Q: How does a nanobody grip a mostly helical surface where greasy side chains lie among charged ones, and where covering a polar group means taking away its water? The site is on the anaerobic ribonucleoside-triphosphate reductase-activating protein from Clostridia.

The target sequence, possibly one domain of the protein, is: MEERVYVRLSGIAYESLVNGPGIRRVLFSQGCKHNCKGCFNPDTHCFDGGKEFAADDLVKDILQNPMLRGVTFSGGDPLEQADKFAYIASKLKSKGLNIWCYTGYTFEYIIENSHKHKGWKELLDNINVLVDGKFQIENKVEGLRFRGSSNQRIIDVKKSMVSGDVITLDY

The starting nanobody is: QVQLVESGGGLVQAGDSLRLSCAASGRLSAIYLMGWFRQAPGKERERVASIRVFKGTTDYADSVKGRFTISRDNAKRTLYLQMNTLKPEDTAVYYCAAKDITGETYWGQGTQVTVSS

The two are predicted to dock like this:
Amino acid sequence: MEERVYVRLSGIAYESLVNGPGIRRVLFSQGCKHNCKGCFNPDTHCFDGGKEFAADDLVKDILQNPMLRGVTFSGGDPLEQADKFAYIASKLKSKGLNIWCYTGYTFEYIIENSHKHKGWKELLDNINVLVDGKFQIENKVEGLRFRGSSNQRIIDVKKSMVSGDVITLDY
Amino acid sequence: QVQLVESGGGLVQAGDSLRLSCAASGRLSAIYLMGWFRQAPGKERERVASIRVFKGTTDYADSVKGRFTISRDNAKRTLYLQMNTLKPEDTAVYYCAAKDITGETYWGQGTQVTVSS
Repeated sequence: MEERVYVRLSGIAYESLVNGPGIRRVLFSQGCKHNCKGCFNPDTHCFDGGKEFAADDLVKDILQNPMLRGVTFSGGDPLEQADKFAYIASKLKSKGLNIWCYTGYTFEYIIENSHKHKGWKELLDNINVLVDGKFQIENKVEGLRFRGSSNQRIIDVKKSMVSGDVITLDY
Repeated sequence: QVQLVESGGGLVQAGDSLRLSCAASGRLSAIYLMGWFRQAPGKERERVASIRVFKGTTDYADSVKGRFTISRDNAKRTLYLQMNTLKPEDTAVYYCAAKDITGETYWGQGTQVTVSS
């Protein structure tokens, strides 16, 4: 008997235009170890909050909407459930969907610590873009696309891992 | 699956310079730390210098600080060690090492550096 993969989410935006390019499904992760002042999603910090969803049911529902260009992982911090989001990403990537992930960790920290954290490497292998860095109210900039503060970066994960440099994208 | 090949070793006189190279091939997208180690006869292998691939920060053993410089060329997938003001005490087999995202460490076969007085 196979065990189903479950992920805890604080919410789902079914068709969003503001969480990455194009129309995207957003999965808001429940749970965050960061304590950012002025955080947009403070209710997502409790690891016991939110609801559990079967990952395969989420994937099936996403794939039934042909308008979606991609899926964005956001909310608390998806890296706290990285193995579960990596599973979802791998299923969606195989179907041609573009995958974005928001995190309070930096790319460099994730790379150097992946061997210590279940699913971190697998998540990086299956996403297209990482938006890294904690939101910082002191660095908030109005009008930034797809990020809230200037310290955050929009990273092409594959190009960065291959080159050994952090390759950012402009929007 | 990372392969590392060192070159640039040889016999030199005290005070001379050498530049070691380490060509890296294979699954390079997983590497986050690279470095040079050396082992003299009858001694344990010791770290000489290291560089963090994405952060760019370097670290040196006290015995080589100011004389040796580690660098890398991402386009050529090559790690360098510039060794200036060589001393007989620098005589050793020099090894290139790399650590990947899984935490596994890869070693080259080594290149001999011999510094005569």

A: A binder needs to cover the hydrophobic parts while offering partners to the polar ones. Here the site runs along the target's helical residues between Phe107 and Asp125, and across a helix end and loop from Ser160 to Val166. All structures and effects discussed are computed, not measured in an experiment. Each mutant is compared with the parent, meaning the best design up to that point.

Q: What does S29L do in the binder's CDR1?

A: It is predicted to leave the complex about as stable as before. Ser29 rests against the target's Met161 and Val162, whereas leucine leaves them and only grazes the target's Lys121. A backbone hydrogen bond from binder Ile101 to target His115 also disappears, without evident cost. The parent stays.

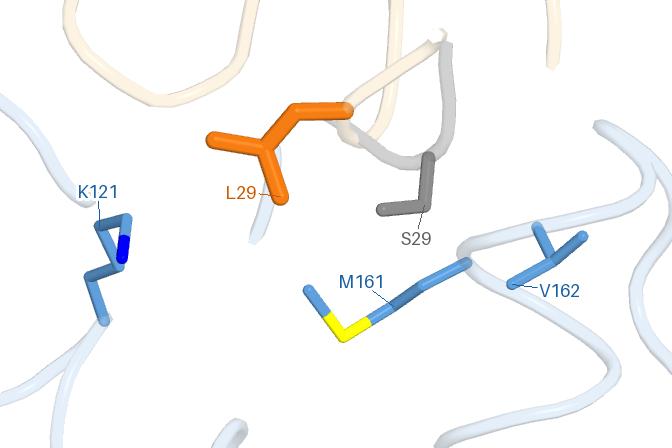
S29L is shown with the old side chain in gray, the new one in orange, and target Lys121, Met161 and Val162 in blue. Each close-up shows one of several predicted models, with close polar atoms joined by dashes; the discussion ignores those that don't recur across predictions.

Q: And F54T, in CDR2?

A: This is predicted to destabilize the complex greatly and is dropped. Phe54 nestles among the target's Phe107, Ile111, Ser160, Gly164, Asp165 and Val166, bridging both parts of the site. The mutant cannot be placed reliably, but threonine is presumably too small to span that gap.

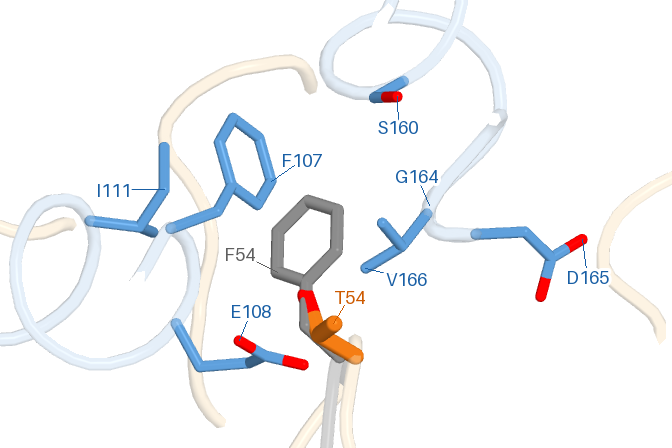
F54T is superimposed on the parent's pose, with target Phe107, Ile111, Ser160 and Gly164 to Val166.

Q: What about its neighbour, with V53T?

A: Predicted stability is essentially unchanged, so valine stays. Val53 lies against the target's Gly164, which the similarly shaped but more polar threonine only brushes. That contact seems to contribute little.

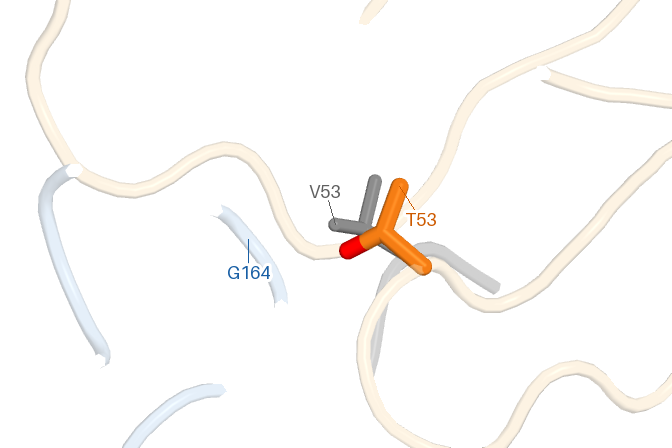
V53T is shown beside target Gly164.

Q: How does S29F fare?

A: It comes out neutral in the prediction and is not adopted. Phenylalanine covers the target's Met161 and Val162, as serine does. Binder Ala30 gains a backbone hydrogen bond with target Met161 while binder Ile101 loses its own with target His115, so the changes may cancel.

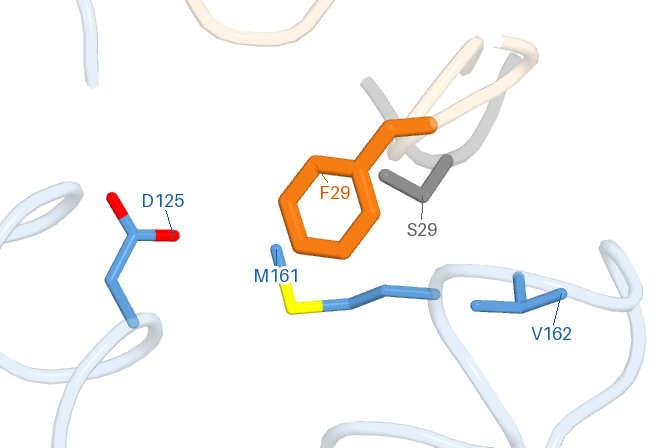
S29F is shown with target Asp125, Met161 and Val162.

Q: What happens with F54V?

A: A large destabilization is predicted, and the parent stands. No dependable binding geometry emerges. Valine is hydrophobic, so greasiness alone appears insufficient: reaching from the target's Phe107 and Ile111 across to its Val166 probably takes something as broad as a ring.

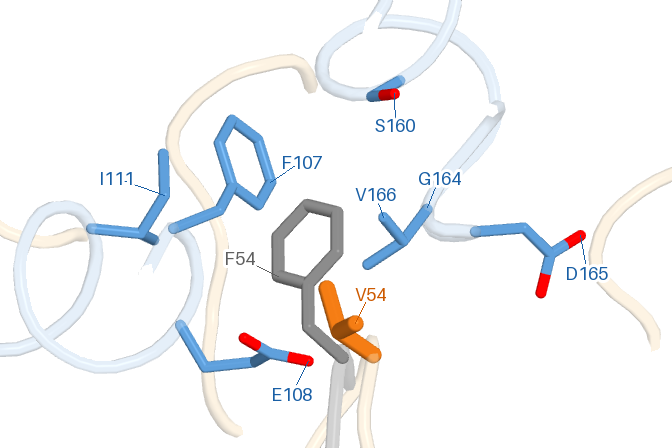
F54V is overlaid on the parent's pose, among target Phe107, Ile111, Ser160 and Gly164 to Val166.

Q: And Y32G, in CDR1?

A: It is predicted to destabilize the complex severely and is discarded. Tyr32 leans on the target's Ile111 and Glu112, a mixed surface suited to a ring with a polar tip. Glycine removes that cover and may loosen the loop, though the mutant's structure is too uncertain to tell.

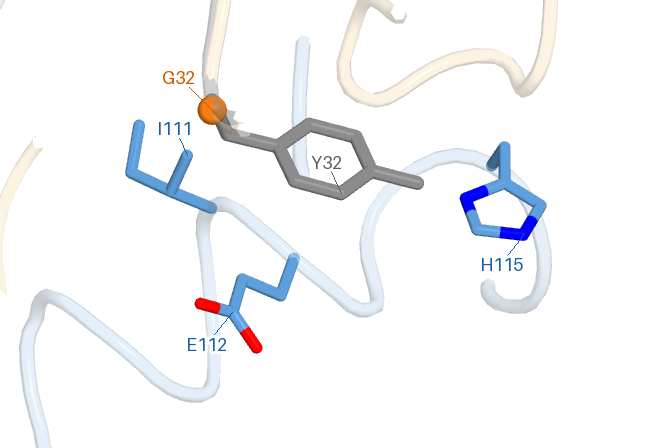
Y32G is placed on the parent's pose, with target Ile111, Glu112 and His115.

Q: What does K55R do in CDR2?

A: This mutation is predicted to stabilize the complex, and the mutant becomes the parent. Lysine and arginine both lie against the target's Glu108 and Glu112 and form a salt bridge with Glu112. The contacts therefore don't explain the gain, although arginine's broad guanidinium group may pair better with a carboxylate.

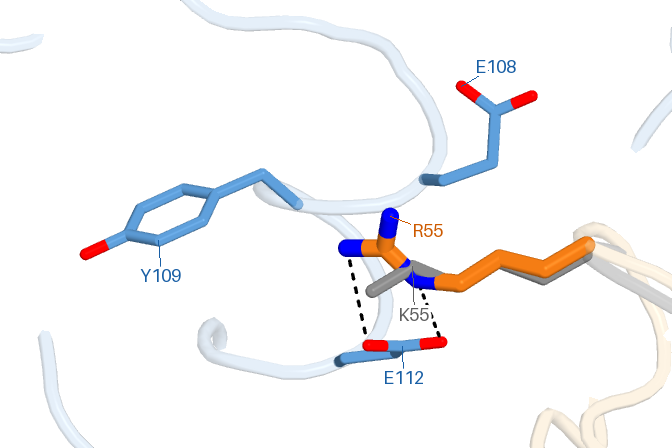
K55R is shown with target Glu108, Tyr109 and Glu112.

Q: What about T102Q, in CDR3?

A: The complex is predicted to be destabilized, so threonine remains. Either residue touches the target's Lys121, but the mutant loses a hydrogen bond from the binder's framework Arg72 to the backbone of target Gly164. That loss may contribute, though how glutamine causes it is unclear.

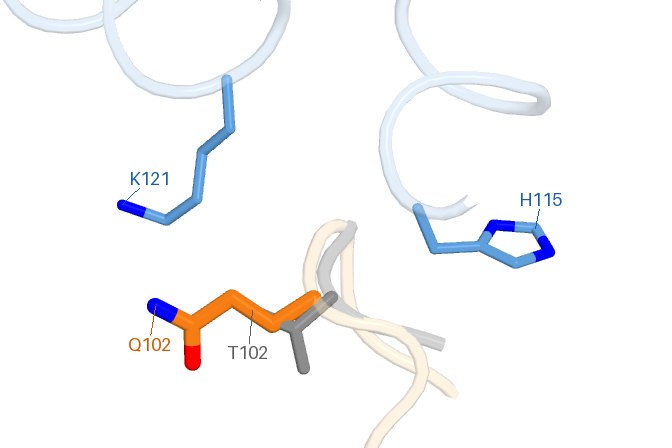
T102Q is shown with target His115 and Lys121.

Q: How does F54Y + I101Y fare, changing CDR2 and CDR3 together?

A: The pair is predicted to stabilize the complex, and both mutations join Arg55 in the parent. Tyr54 keeps most of phenylalanine's contacts, including target Phe107 and Ile111, and adds hydrogen bonds to the backbone of target Ser160 and Met161.

Ile101 touches the target's Ile111, Ser114 and Lys121. Tyr101 extends to its Leu124, Asp125 and Met161, hydrogen bonds with Asp125, and uses its own backbone to bond with target Ser114 as well as His115. Binder Ala30 and Tyr32 also gain contacts, while Arg72 loses its bond. Both tyrosines plausibly combine ring packing with polar pairing, but neither can be credited alone.

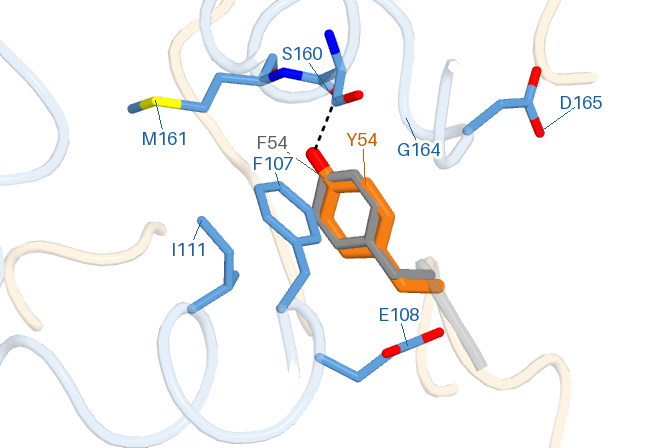
F54Y is shown with target Phe107, Ile111, Ser160, Met161, Gly164 and Asp125's counterpart in the loop, Asp165.

Q: What does S29F do in this parent?

A: Here it is predicted to stabilize the complex, and it is carried forward. Ser29 now only skims the target's Met161, whereas phenylalanine settles onto both Met161 and Val162. Binder Tyr54 reaches target Val166 and framework Asn74 bonds to the backbone of target Ser163, although Asn74 and Tyr101 give up some packing. The mutation is neutral in the starting design, so its value seems to depend on context, perhaps because the ring now covers a patch that serine leaves bare.

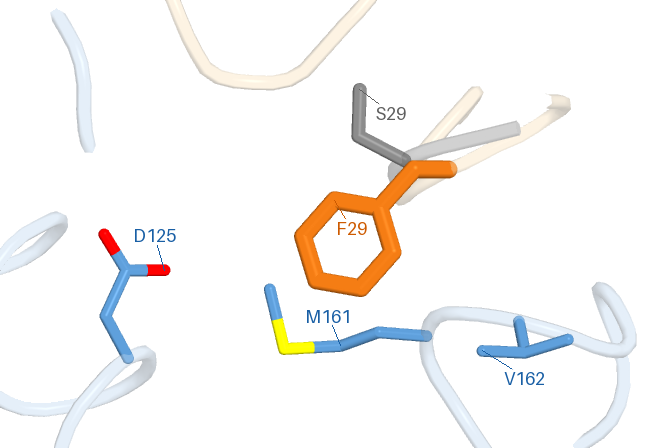
S29F is shown beside target Asp125, Met161 and Val162.

Q: And F29A?

A: Alanine is predicted to destabilize the complex, so Phe29 stays. Its methyl group scarcely reaches the target's Met161 and misses Val162. Binder Ala30 also comes off target Ile111. This supports the idea that covering the methionine and valine is worthwhile in this parent.

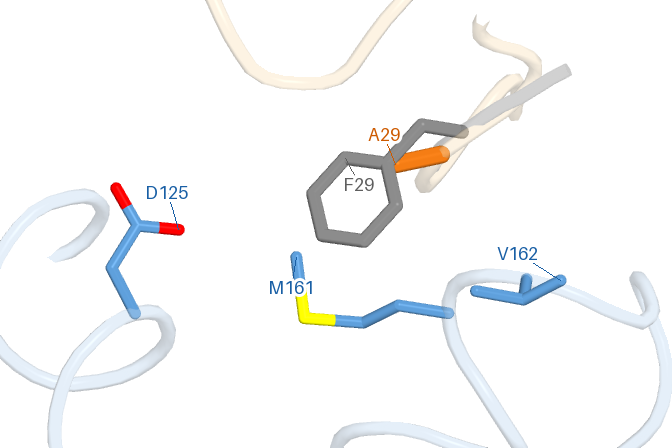
F29A is shown with target Asp125, Met161 and Val162.

Q: What comes of A30V + R55L, in CDR1 and CDR2?

A: Together they are predicted to destabilize the complex greatly, and neither is kept. Val30 retains alanine's contacts with target Ile111 and Met161 but loses the backbone hydrogen bond to Met161, and binder Phe29 slips off that methionine too. Leu55 still touches target Glu108 but, being uncharged, gives up the salt bridge with Glu112. Either mutation could be costly, and their effects cannot be separated.

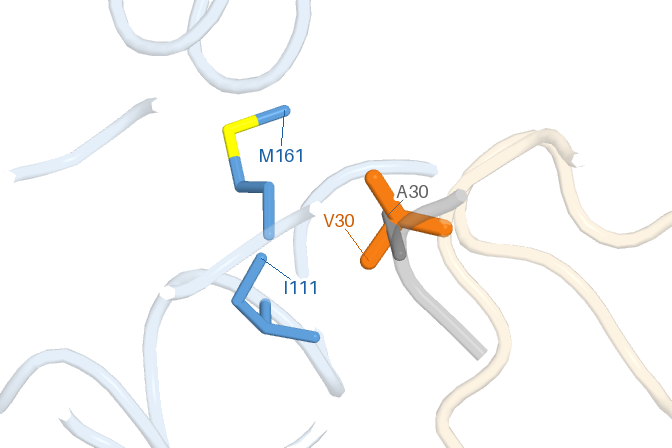
A30V is shown with target Ile111 and Met161.

Q: What about R52H, in CDR2?

A: Strong destabilization is predicted, leaving the parent in place. Arg52 forms a salt bridge with the target's Glu112, and the mutant has no trustworthy docked position. Histidine is shorter and mostly neutral, so it probably cannot replace that pairing, and binder Arg55 apparently does not suffice alone.

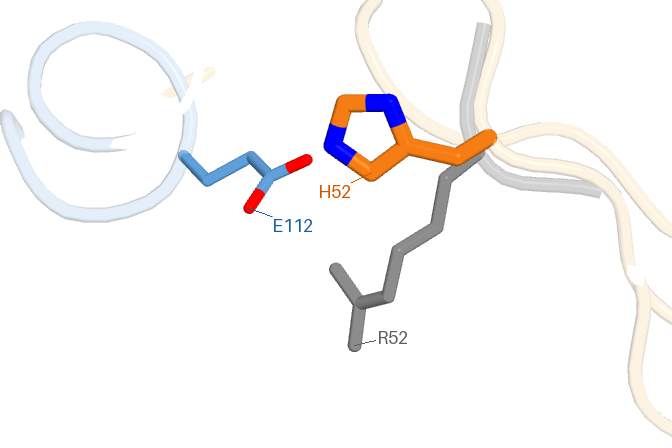
R52H is superimposed on the parent's pose, beside target Glu112.

Q: How does F29V + T102N turn out?

A: This mutant is predicted to destabilize the complex and is set aside. Val29 makes only glancing contact with target Met161 and leaves Val162, which binder Leu28 picks up. Asn102 touches target Lys121, as threonine does. The hydrogen bonds from binder Ala30 to target Met161 and from binder Asn74 to target Ser163 vanish. The change at position 29 resembles F29A, but Asn102 may share responsibility.

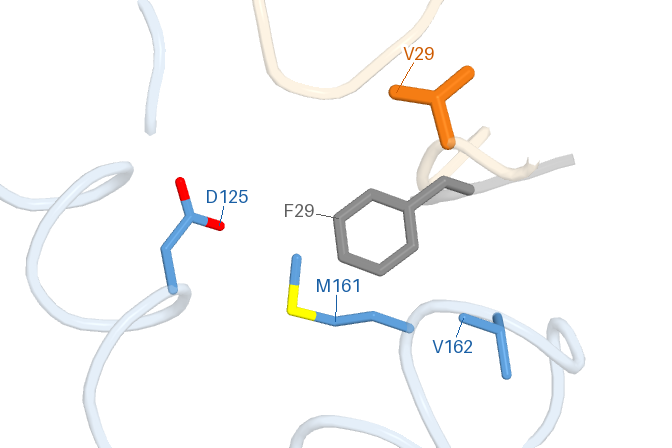
F29V is shown with target Asp125, Met161 and Val162.

Q: And R55K + Y101I?

A: Restoring these starting residues is predicted to destabilize the complex, so the parent is retained. Lys55 preserves the salt bridge with target Glu112. Ile101 meets the target's Ile111, Ser114 and Lys121, but lacks tyrosine's reach to Met161 and its hydrogen bonds with Ser114, His115 and Asp125. The visible losses are mainly at position 101, yet the K55R result suggests that lysine costs something too.

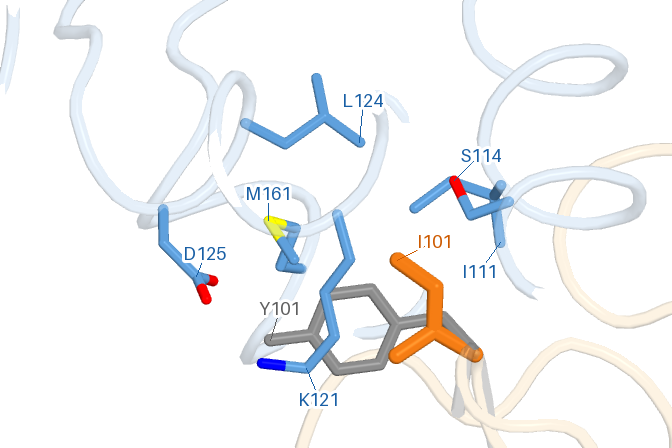
Y101I is shown with target Ile111, Ser114, Lys121, Leu124, Asp125 and Met161.

Q: What does Y32L do?

A: The prediction is a destabilized complex, so tyrosine stays. Tyr32 spans the target's Ile111, Glu112 and His115, while leucine holds only Ile111. Binder Tyr101 also loses its bond to target Ser114. The penalty is milder than glycine's, albeit in a different parent, suggesting that hydrophobic bulk does part of the ring's job.

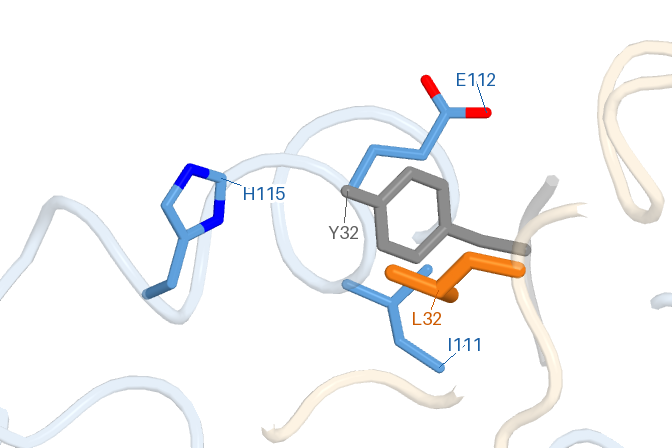
Y32L is shown with target Ile111, Glu112 and His115.

Q: What happens with Y54E?

A: It is predicted to destabilize the complex sharply and is not kept. Tyr54 fills the space lined by the target's Phe107, Ile111 and Val166 while bonding to the backbone of its Ser160 and Met161. No convincing arrangement emerges for the mutant. Like threonine and valine, glutamate lacks the ring, and it would probably also bury a negative charge near target Asp165.

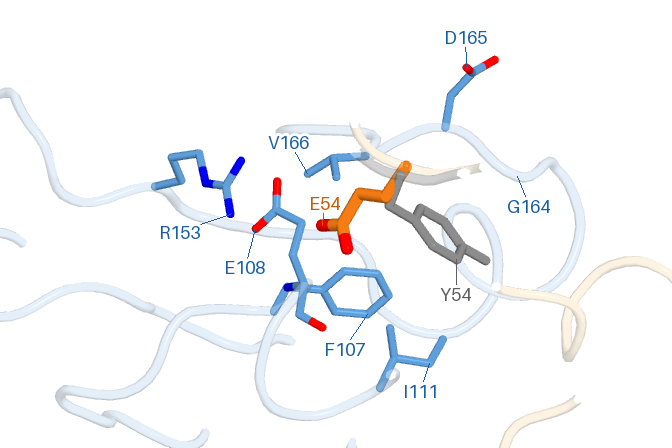
Y54E is overlaid on the parent's pose, with target Phe107, Glu108, Ile111, Arg153 and Gly164 to Val166.

Q: Which design is best overall?

A: The one carrying S29F + F54Y + K55R + I101Y, which is predicted to form a far more stable complex than the starting nanobody. Its interface is modelled with confidence, though real binding is untested.

Its sequence is: QVQLVESGGGLVQAGDSLRLSCAASGRLFAIYLMGWFRQAPGKERERVASIRVYRGTTDYADSVKGRFTISRDNAKRTLYLQMNTLKPEDTAVYYCAAKDYTGETYWGQGTQVTVSS

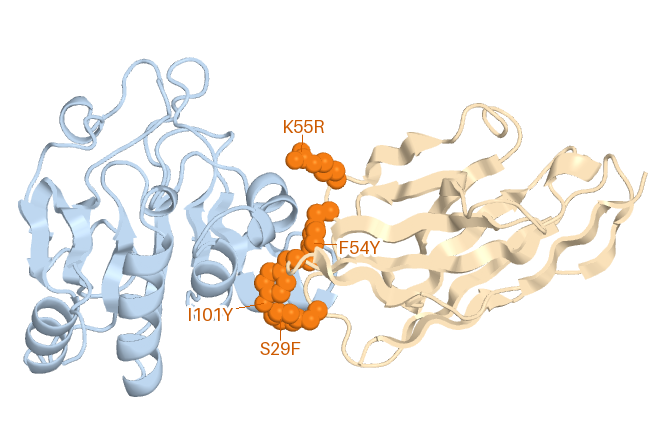
The whole final complex is shown with the target in pale blue, the binder in pale orange, and side chains that differ from the start as orange spheres.

Q: What does this target want from a binder?

A: The predictions favor aromatic rings over its hydrophobic patches and positive charge beside its Glu112. On the binder, that means phenylalanine or tyrosine at position 54, against target Phe107 and Ile111, tyrosine at 32, and arginines at 52 and 55. Tyrosines at 54 and 101 are favored as a pair, adding hydrogen bonds to the target's backbone and its Asp125. With those and Arg55 present, phenylalanine at 29 helps, apparently by covering target Met161 and Val162.

They disfavor small or acidic residues at 54, glycine or leucine at 32, histidine at 52, glutamine at 102, and shrinking Phe29 in the final design. Keeping Ala30's backbone bond and the charge at 55 also looks prudent, although the evidence for these comes from losing them together.